Client: The target is an unannotated protein from an unclassified Lentimonas, possibly a single domain of it: MNTLKALLLIATALFLGGCASTPKSIAGNYALLSLTGSDATIDEPIIMHVRDTSIAGSGPVNQWQAPIEDDEIGQMITTRRAGPPNMMQFESDLISALEGSEFELDGRGKLTFTKKRKVTAVFQYVDVEPETSASKE

The starting binder is this nanobody: EVQLVESGGGLVQPGGSLRLSCTASGMTYRFTFMGWYRQAPGNQRELAATIFSNGTIKYADSVKGRFTISRDKNTVYLQMNSLKPEDTAVYYCHLFILTRSLGTFNYWGQGTQVTVSS

Computed backbone of the complex, before any changes:
């Protein structure tokens, strides 16, 4: 009786170990502010859309996405369109900066990505405007 | 329709100053961010400065400490001090809007020439 109850409590505690990894809510839309180690310039903003369990975005060439696993960015999945070499390099650097990174959102809406305690990318939270605020027709 | 009206470019000597302005009109949405990109001959267009609707500011490293972006409603200003020949470029006003449906709109001015030359 005690041994079986102990095993059930241990198993419950082991399964509840996932509760100790309660994910941070960073859901929202973010614009890229900086990409460490990249000198490439791009002519369009990079927007990342964050949901409870995933990230997704577009550009500069491909669409990309990854799951959020235990407060880390999982493996990145991308489309395979070809583009200008400098844009492809920028995109490769961006994917590398995100994949396997940890993240932290500060009180000013900066979302910082790190790998091995080194900042790899910084994004800024952006609000979206309601569609009903004075559309011009 | 959205229109961007730019002004303030010109020719100055090294060490001089210019002030660019850009007014957005005809908007049906508030901007997400607004600012300035620049393009020198033979180079790609690069960010110079941008201001987010929440007041966050981003500068390119090459202009930090010399350029100041500011906003008054739908007008942004770029105060450019201690100008260098390397700052010679066409400066484009840029307006970005992200909508609730996640549609994106990018608007660009026609560009204004800044030339820093002795």
């Amino acid at each position: 009786m005690n041994t079986l109850k102990a095993l059930l409590l241990i198993a419950t505690a082991l399964f509840l170990g996932g509760c100790a990894s309660t994910p941070k809510s960073i859901a929202g839309n973010y614009a890229l502010l900086s990409l460490t180690g990249s000198d490439a310039t791009i002519d369009e903003p990079i927007i990342m859309h964050v949901r409870d369990t995933s990230i997704a975005g577009s550009g500069p060439v491909n669409q990309w996405q990854a799951p959020i696993e235990d407060d880390e960015i999982g493996q990145m999945i991308t489309t395979r369109r070809a583009g200008p070499p400098n844009m492809m390099q920028f995109e490769s650097d961006l994917i590398s900066a995100l994949e396997g990174s940890e993240f932290e959102l500060d009180g000013r809406g900066k979302l910082t990505f790190t790998k091995k305690r080194k900042v790899t990318a910084v994004f800024q939270y952006v609000d979206v405007e309601p569609e009903t605020s004075a559309s011009k027709e | 329709e959205v229109q961007l009206v730019e002004s303030g470019g010109g020719l100055v000597q090294p060490g001089g100053s210019l002030r660019l302005s850009c007014t957005a009109s005809g908007m049906t949405y508030r901007f997400t961010f607004m600012g300035w990109y620049r393009q020198a001959p033979g180079n790609q267009r690069e960010l110079a400065a941008t201001i987010f609707s929440n007041g966050t500011i981003k500068y390119a490293d090459s202009v930090k400490g010399r350029f100041t972006i500011s906003r008054d409603k739908n007008t942004v200003y770029l105060q450019m001090n201690s100008l260098k020949p390397e700052d010679t470029a066409v400066y484009y006003c840029h307006l970005f809007i992200l909508t609730r449906s996640l549609g994106t709109f990018n608007y660009w001015g026609q560009g204004t020439q800044v030339t820093v030359s002795s």

Where is the site?

Consultant: It spans target strand residues including A31, L33, I47, H49 and Q124, an acidic loop around D43, and a stretch from V126 to K136 that carries E129 and E131. Every structure and outcome here is computed, and none is measured. Numbering runs sequentially along each chain, without an antibody scheme. The starting nanobody has no reliably predicted pose.

Client: What does G103R, in the binder's CDR3, do to binding?

Consultant: It strengthens predicted binding, and this variant becomes the parent, the design that edits are made on. The arginine only grazes target E131. A positive charge may suit this acidic stretch, or replacing glycine may steady the loop.

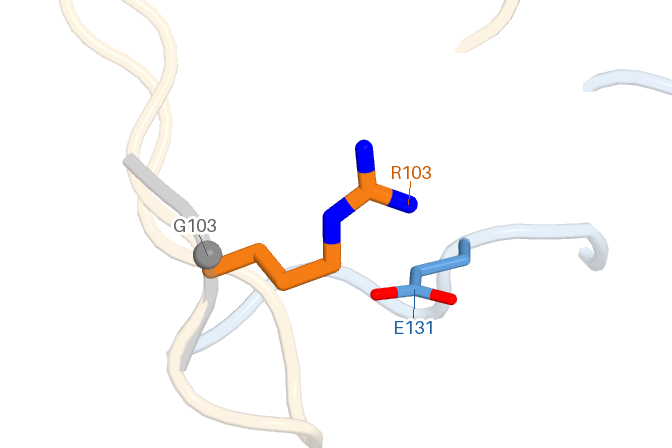
G103R beside target E131, with the old residue gray, the new side chain orange and target residues blue. Each close-up shows one of several predicted models, with close polar atoms joined by dashes; the text goes by what most predictions agree on, which may be fewer bonds.

Client: What's the effect of L102I in CDR3?

Consultant: Negative, by prediction. Either side chain rests on target H49, but binder I97 loses its packing against target E129, and binder R100 its backbone hydrogen bond to that residue. Isoleucine branches closer to the backbone, which may shift the loop.

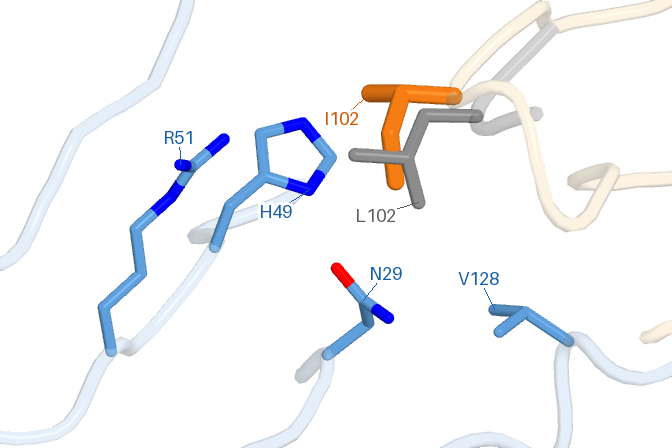
L102I with target N29, H49, R51 and V128.

Client: If the parent acquires F33W in CDR1 with T99N and R103H in CDR3, which way does binding move?

Consultant: Downward, the prediction says. Tryptophan keeps the phenylalanine's contact with target P45. Binder T99 packs against target E131 and hydrogen-bonds to it, whereas asparagine only brushes target V128, E129 and E131. The histidine finds no lasting partner. No single edit can be blamed.

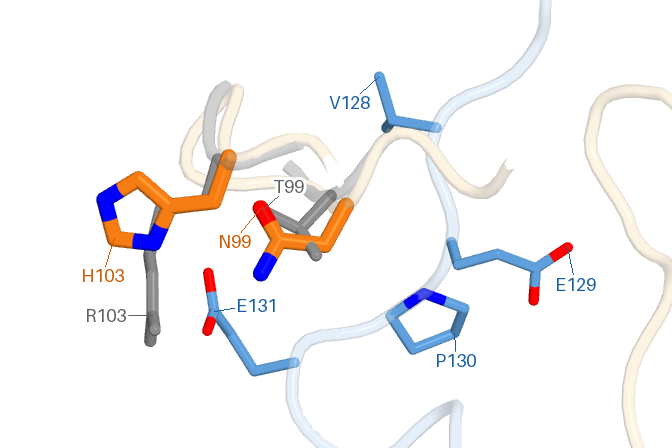
T99N and R103H with target V128, E129, P130 and E131.

Client: Suppose F52P is present in CDR2. Is this a poorer binder?

Consultant: Yes, a far poorer one as modelled. The phenylalanine covers target A31, L33, Q124 and V126, a largely nonpolar patch, and with proline the binder cannot be placed reliably. Proline removes the ring and may also distort the backbone.

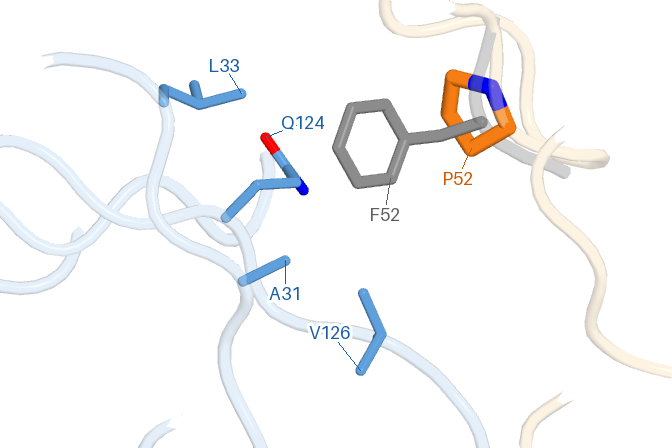
F52P laid onto the parent's pose, with target A31, L33, Q124 and V126.

Client: Should T99I go into the affinity-maturation round?

Consultant: No; it is predicted to undermine binding severely, leaving no dependable pose. Isoleucine branches like threonine but is bulkier and lacks the hydroxyl that bonds to target E131. Either difference may matter here.

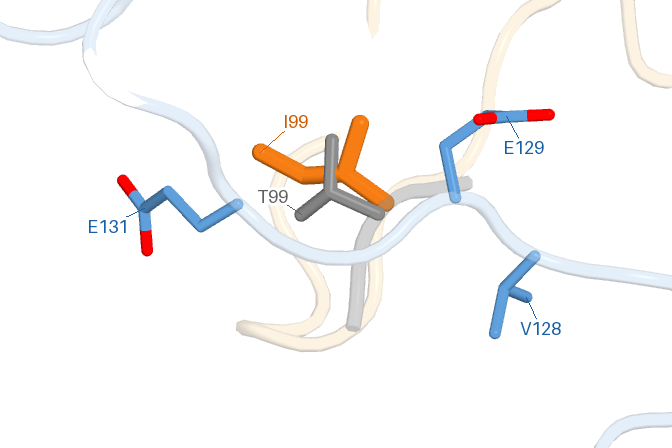
T99I with target V128, E129 and E131.

Client: What does T104Q in CDR3 do to binding?

Consultant: It greatly strengthens predicted binding. Threonine has no stable contact with the target, while glutamine lies against target I47, so the longer side chain plausibly bridges a gap to the strand. The parent now carries G103R and T104Q.

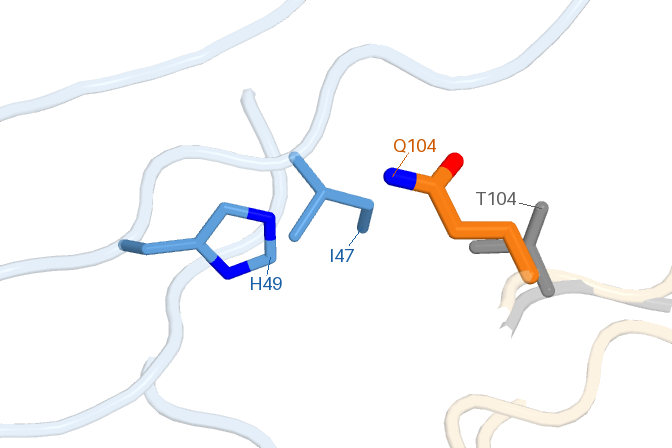
T104Q with target I47 and H49.

Client: What's the effect of T99L?

Consultant: Negative, as computed. Leucine still leans on target E131 but cannot make threonine's hydrogen bond, and binder I97 comes away from target E129. In this parent, the remaining packing apparently fails to cover those losses.

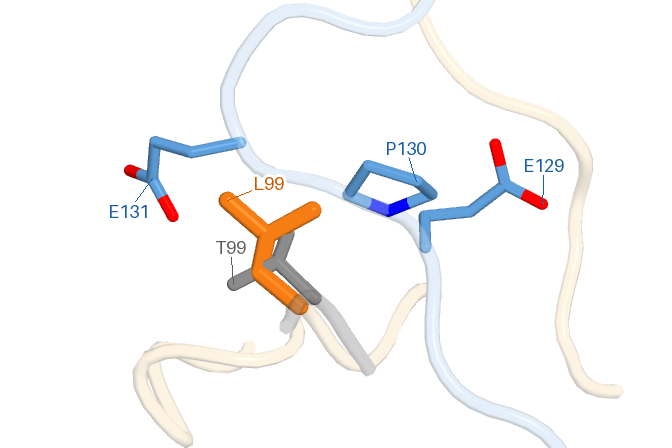
T99L with target E129, P130 and E131.

Client: If the parent takes on F52L, where does binding go?

Consultant: It is expected to go down. Leucine keeps target L33 and Q124 but gives up A31 and V126, probably because it is smaller than the ring. Binder T56 also leaves target Q124, although binder N106 picks up target E44.

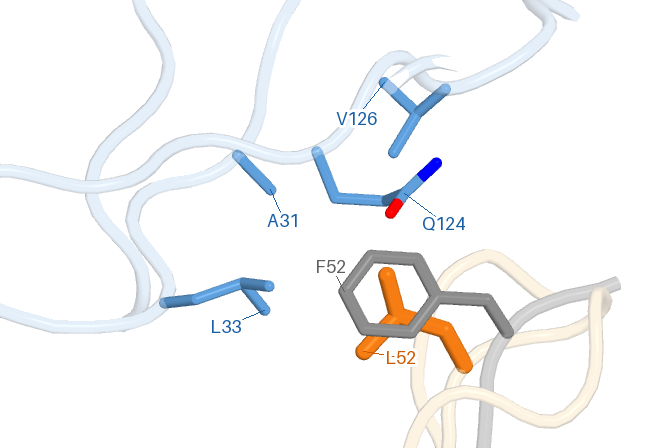
F52L with target A31, L33, Q124 and V126.

Client: Suppose CDR2 carries K58I. Does the binder become poorer?

Consultant: Yes, far poorer in the prediction. Both side chains touch target L33, but only lysine hydrogen-bonds to its backbone. Binder Y37 and I97 lose their packing on target D43 and E129 respectively, and binder T99 its bond to target E131. Binder T28 and Y29 gain contacts with target T132 and E131, which suggests that the whole nanobody shifts.

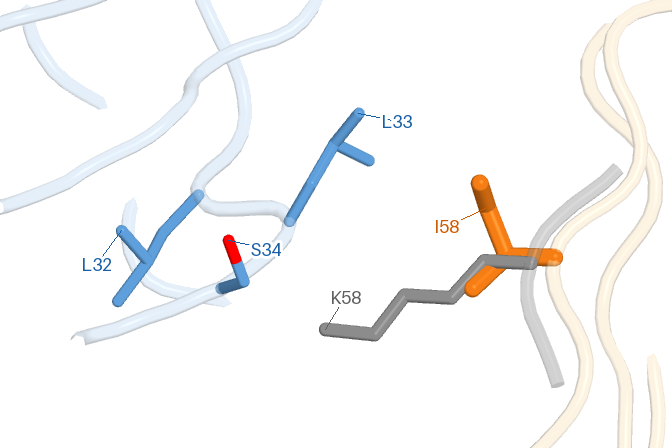
K58I with target L32, L33 and S34.

Client: Does F52M belong in the maturation round?

Consultant: No; it lowers computed binding. Methionine reaches target Q124 and V126 but misses A31 and L33. Binder I97 and L98 lose contacts with target E129, and binder T99 its bond to target E131, despite new packing by binder Y29 and N106. A flexible chain may seat this parent less securely than a ring.

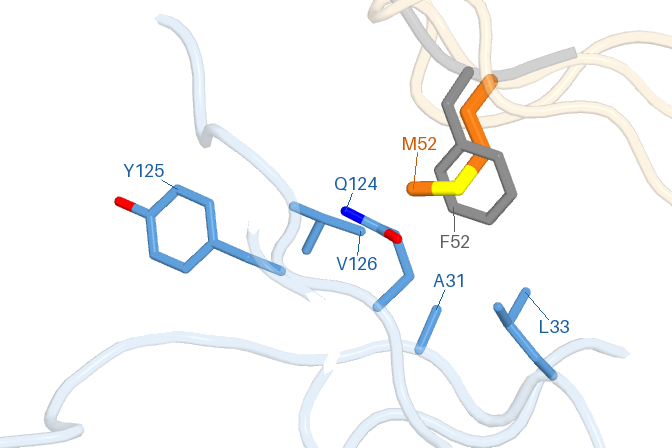
F52M with target A31, L33, Q124, Y125 and V126.

Client: What does L102I do now that the parent has T104Q?

Consultant: It weakens predicted binding again. The contact with target H49 survives, but binder I97 loses its packing on target E129, binder L98 its backbone bond there, and binder T99 its bond to target E131. The cost again seems to fall on the neighbouring loop residues.

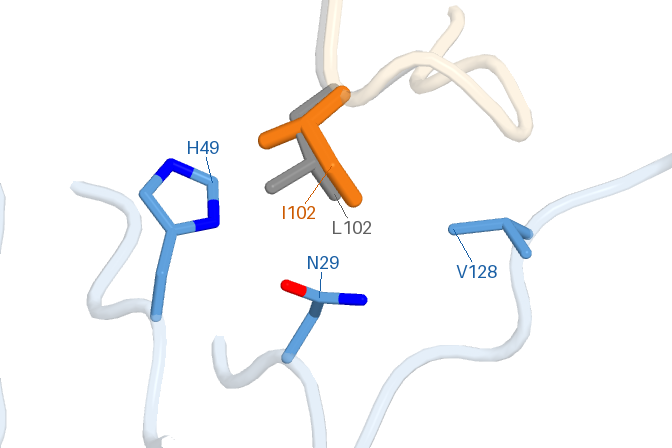
L102I with target N29, H49 and V128.

Client: Briefly, what's the effect of L98I in CDR3?

Consultant: Strongly negative, as modelled. Both isomers sit against target N29 and V128 and make a backbone hydrogen bond with target E129, so the contacts don't explain the drop.

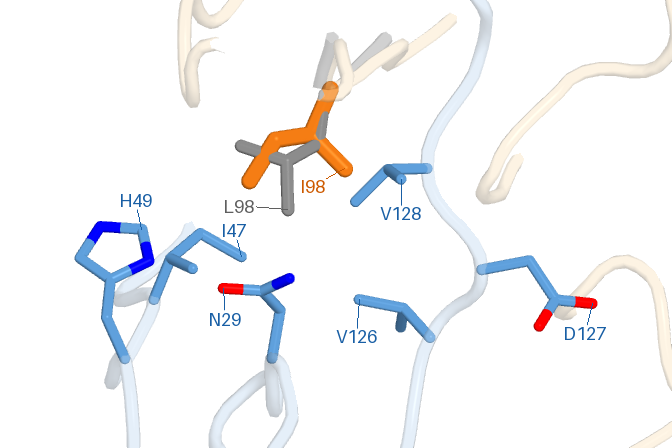
L98I with target N29, I47, H49, V126, D127 and V128.

Client: If the parent acquires F33I, T99L and F105L together, which direction does binding take?

Consultant: Upward, by prediction, and all three join the parent. Binder F33 rests on target A31 and P45, while isoleucine only skims target A31 and V126. Binder L99 keeps the packing on target E131, loses the hydrogen bond and adds packing on target E129. CDR3 position 105 has no lasting target contact either way. Binder T56 gains target L33, and binder N106 gains target E44. Since T99L alone is unfavorable, the gain presumably depends on one or both of its companions.

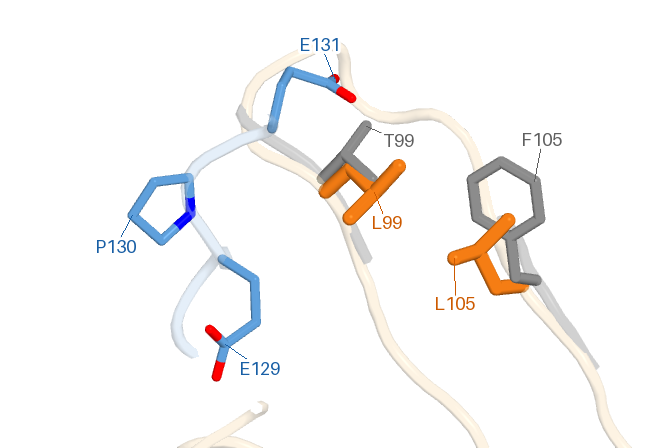
T99L and F105L with target E129, P130 and E131.

Client: Suppose I97Y, L99M and Q104W are all present in CDR3. Is the binder poorer?

Consultant: Yes, it is predicted to be much poorer. In the parent, binder I97 and L99 lie against target E129, with L99 also on target E131, and binder Q104 meets target I47. The variant has no trustworthy pose. Two large rings may crowd the loop, but the edits can't be separated.

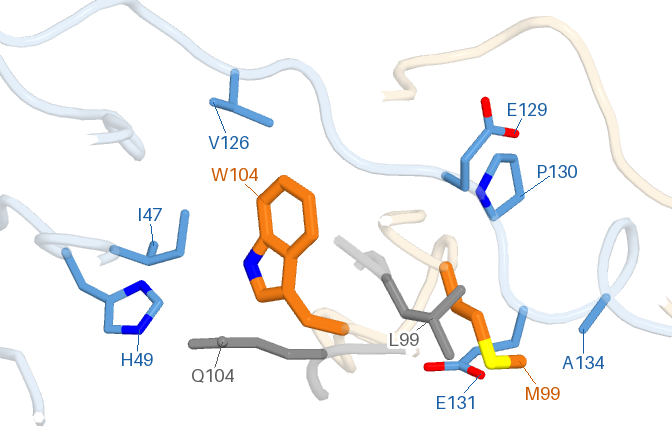
Q104W and L99M laid onto the parent's pose, with target I47, H49, V126, E129, P130, E131 and A134.

Client: Should K58I go into maturation on this parent?

Consultant: Optional; predicted binding is about the same, and the parent keeps lysine. Isoleucine again touches target L33 without the hydrogen bond, but elsewhere only the contact between binder N106 and target E44 goes. This parent appears less dependent on the lysine.

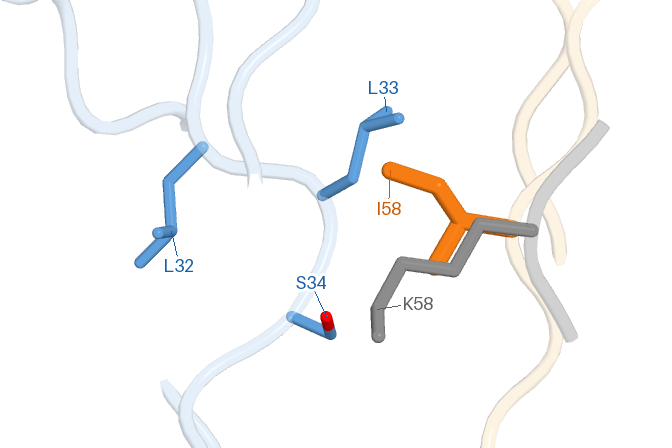
K58I with target L32, L33 and S34.

Client: And what does F52L do to this parent?

Consultant: Nothing notable; modelled binding holds steady, and phenylalanine stays. The ring contacts target A31, L33 and Q124, and leucine only Q124. The rest of the interface may now make up for thinner coverage of the patch.

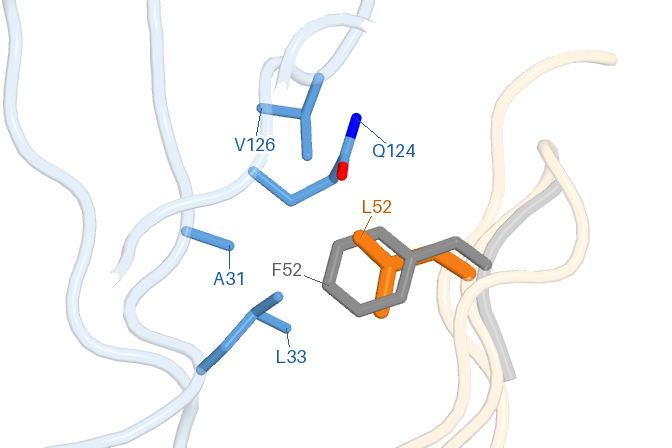
F52L with target A31, L33, Q124 and V126.

Client: What's the effect of Y29D, R30G and F31I in CDR1?

Consultant: Negative, as predicted. Binder Y29 lies against target E129 and A134, while aspartate merely grazes target S133. Binder R30 and F31 both hydrogen-bond through their backbones to target E129, and the F31 ring packs against target D127 and E129. Glycine scarcely reaches that glutamate, and isoleucine holds no contact. Binder L98 gains target I47, while binder T56 loses target L33. Lost rings and a more negative loop beside an acidic surface could both contribute.

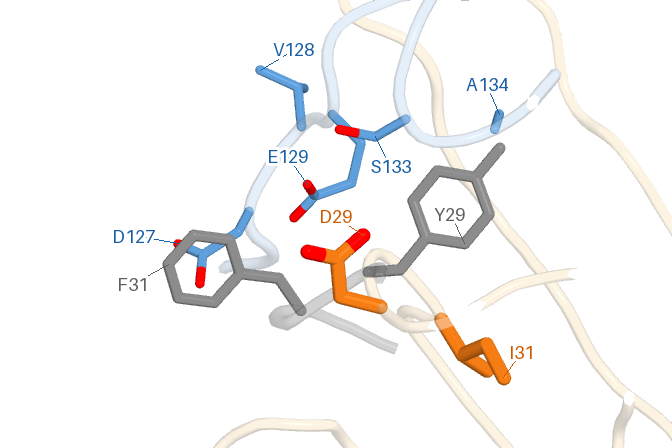
Y29D and F31I with target D127, V128, E129, S133 and A134.

Client: If the parent acquires N106H in CDR3, which way does binding move?

Consultant: Probably nowhere; the prediction stays flat, so asparagine remains. Both residues rest against target E44, which seems to accept either polar side chain.

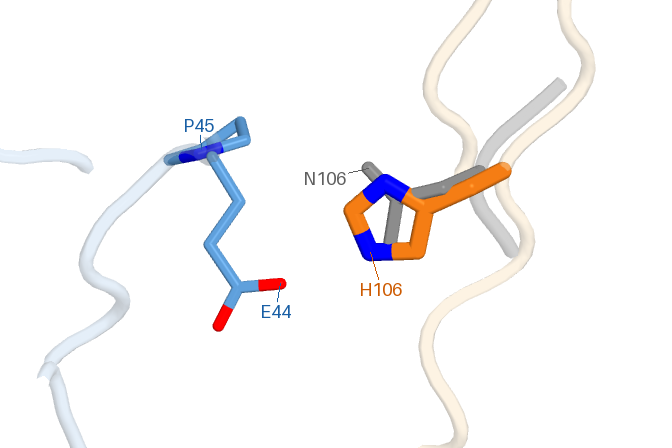
N106H with target E44 and P45.

Client: Which design is best overall?

Consultant: The one carrying F33I, T99L, G103R, T104Q and F105L. Its predicted binding is far better than the start's, and its interface is modelled with confidence: EVQLVESGGGLVQPGGSLRLSCTASGMTYRFTIMGWYRQAPGNQRELAATIFSNGTIKYADSVKGRFTISRDKNTVYLQMNSLKPEDTAVYYCHLFILLRSLRQLNYWGQGTQVTVSS

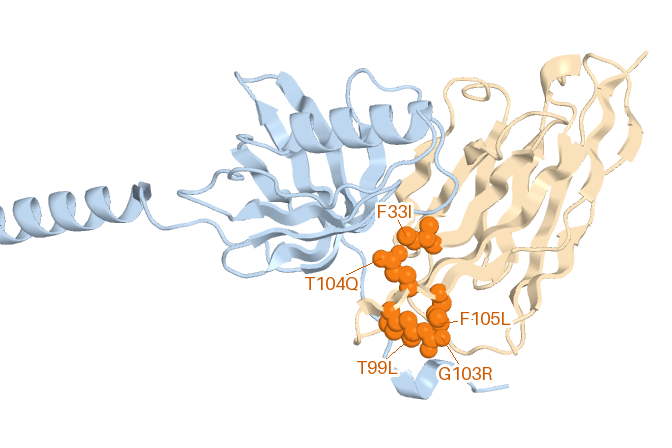
The final complex, with the target pale blue, the binder pale orange and side chains that differ from the start as orange spheres.

Client: What does this target want from a binder?

Consultant: The predictions favor a grip on target D127 through E131 by both CDR1 and CDR3. Target E129 is the hub: binder L98 and R100 pair with its backbone, the backbones of binder R30 and F31 bond to it, and binder Y29, F31, I97 and L99 pack around it. Binder S101 adds hydrogen bonds to target E131.

In the binder's CDR3, they favor leucine at 98 and 102, arginine over glycine at 103, and glutamine at 104 to reach target I47. Position 99 depends on context: leucine loses to threonine alone but is part of a gain alongside F33I and F105L. In CDR2, a ring at 52 and lysine at 58, both beside target L33, are the safer choices, although the final design tolerates either F52L or K58I. The framework also takes part, with binder Y37 and W108 against target D43 and binder R45 forming a salt bridge to it, though no variant tests these.

The predictions argue against isoleucine at binder 98, 99 or 102, proline or methionine at 52, the bulky triple change at 97, 99 and 104, and stripping CDR1 of its rings and arginine together. They also show that an edit's effect in one parent may not hold in another.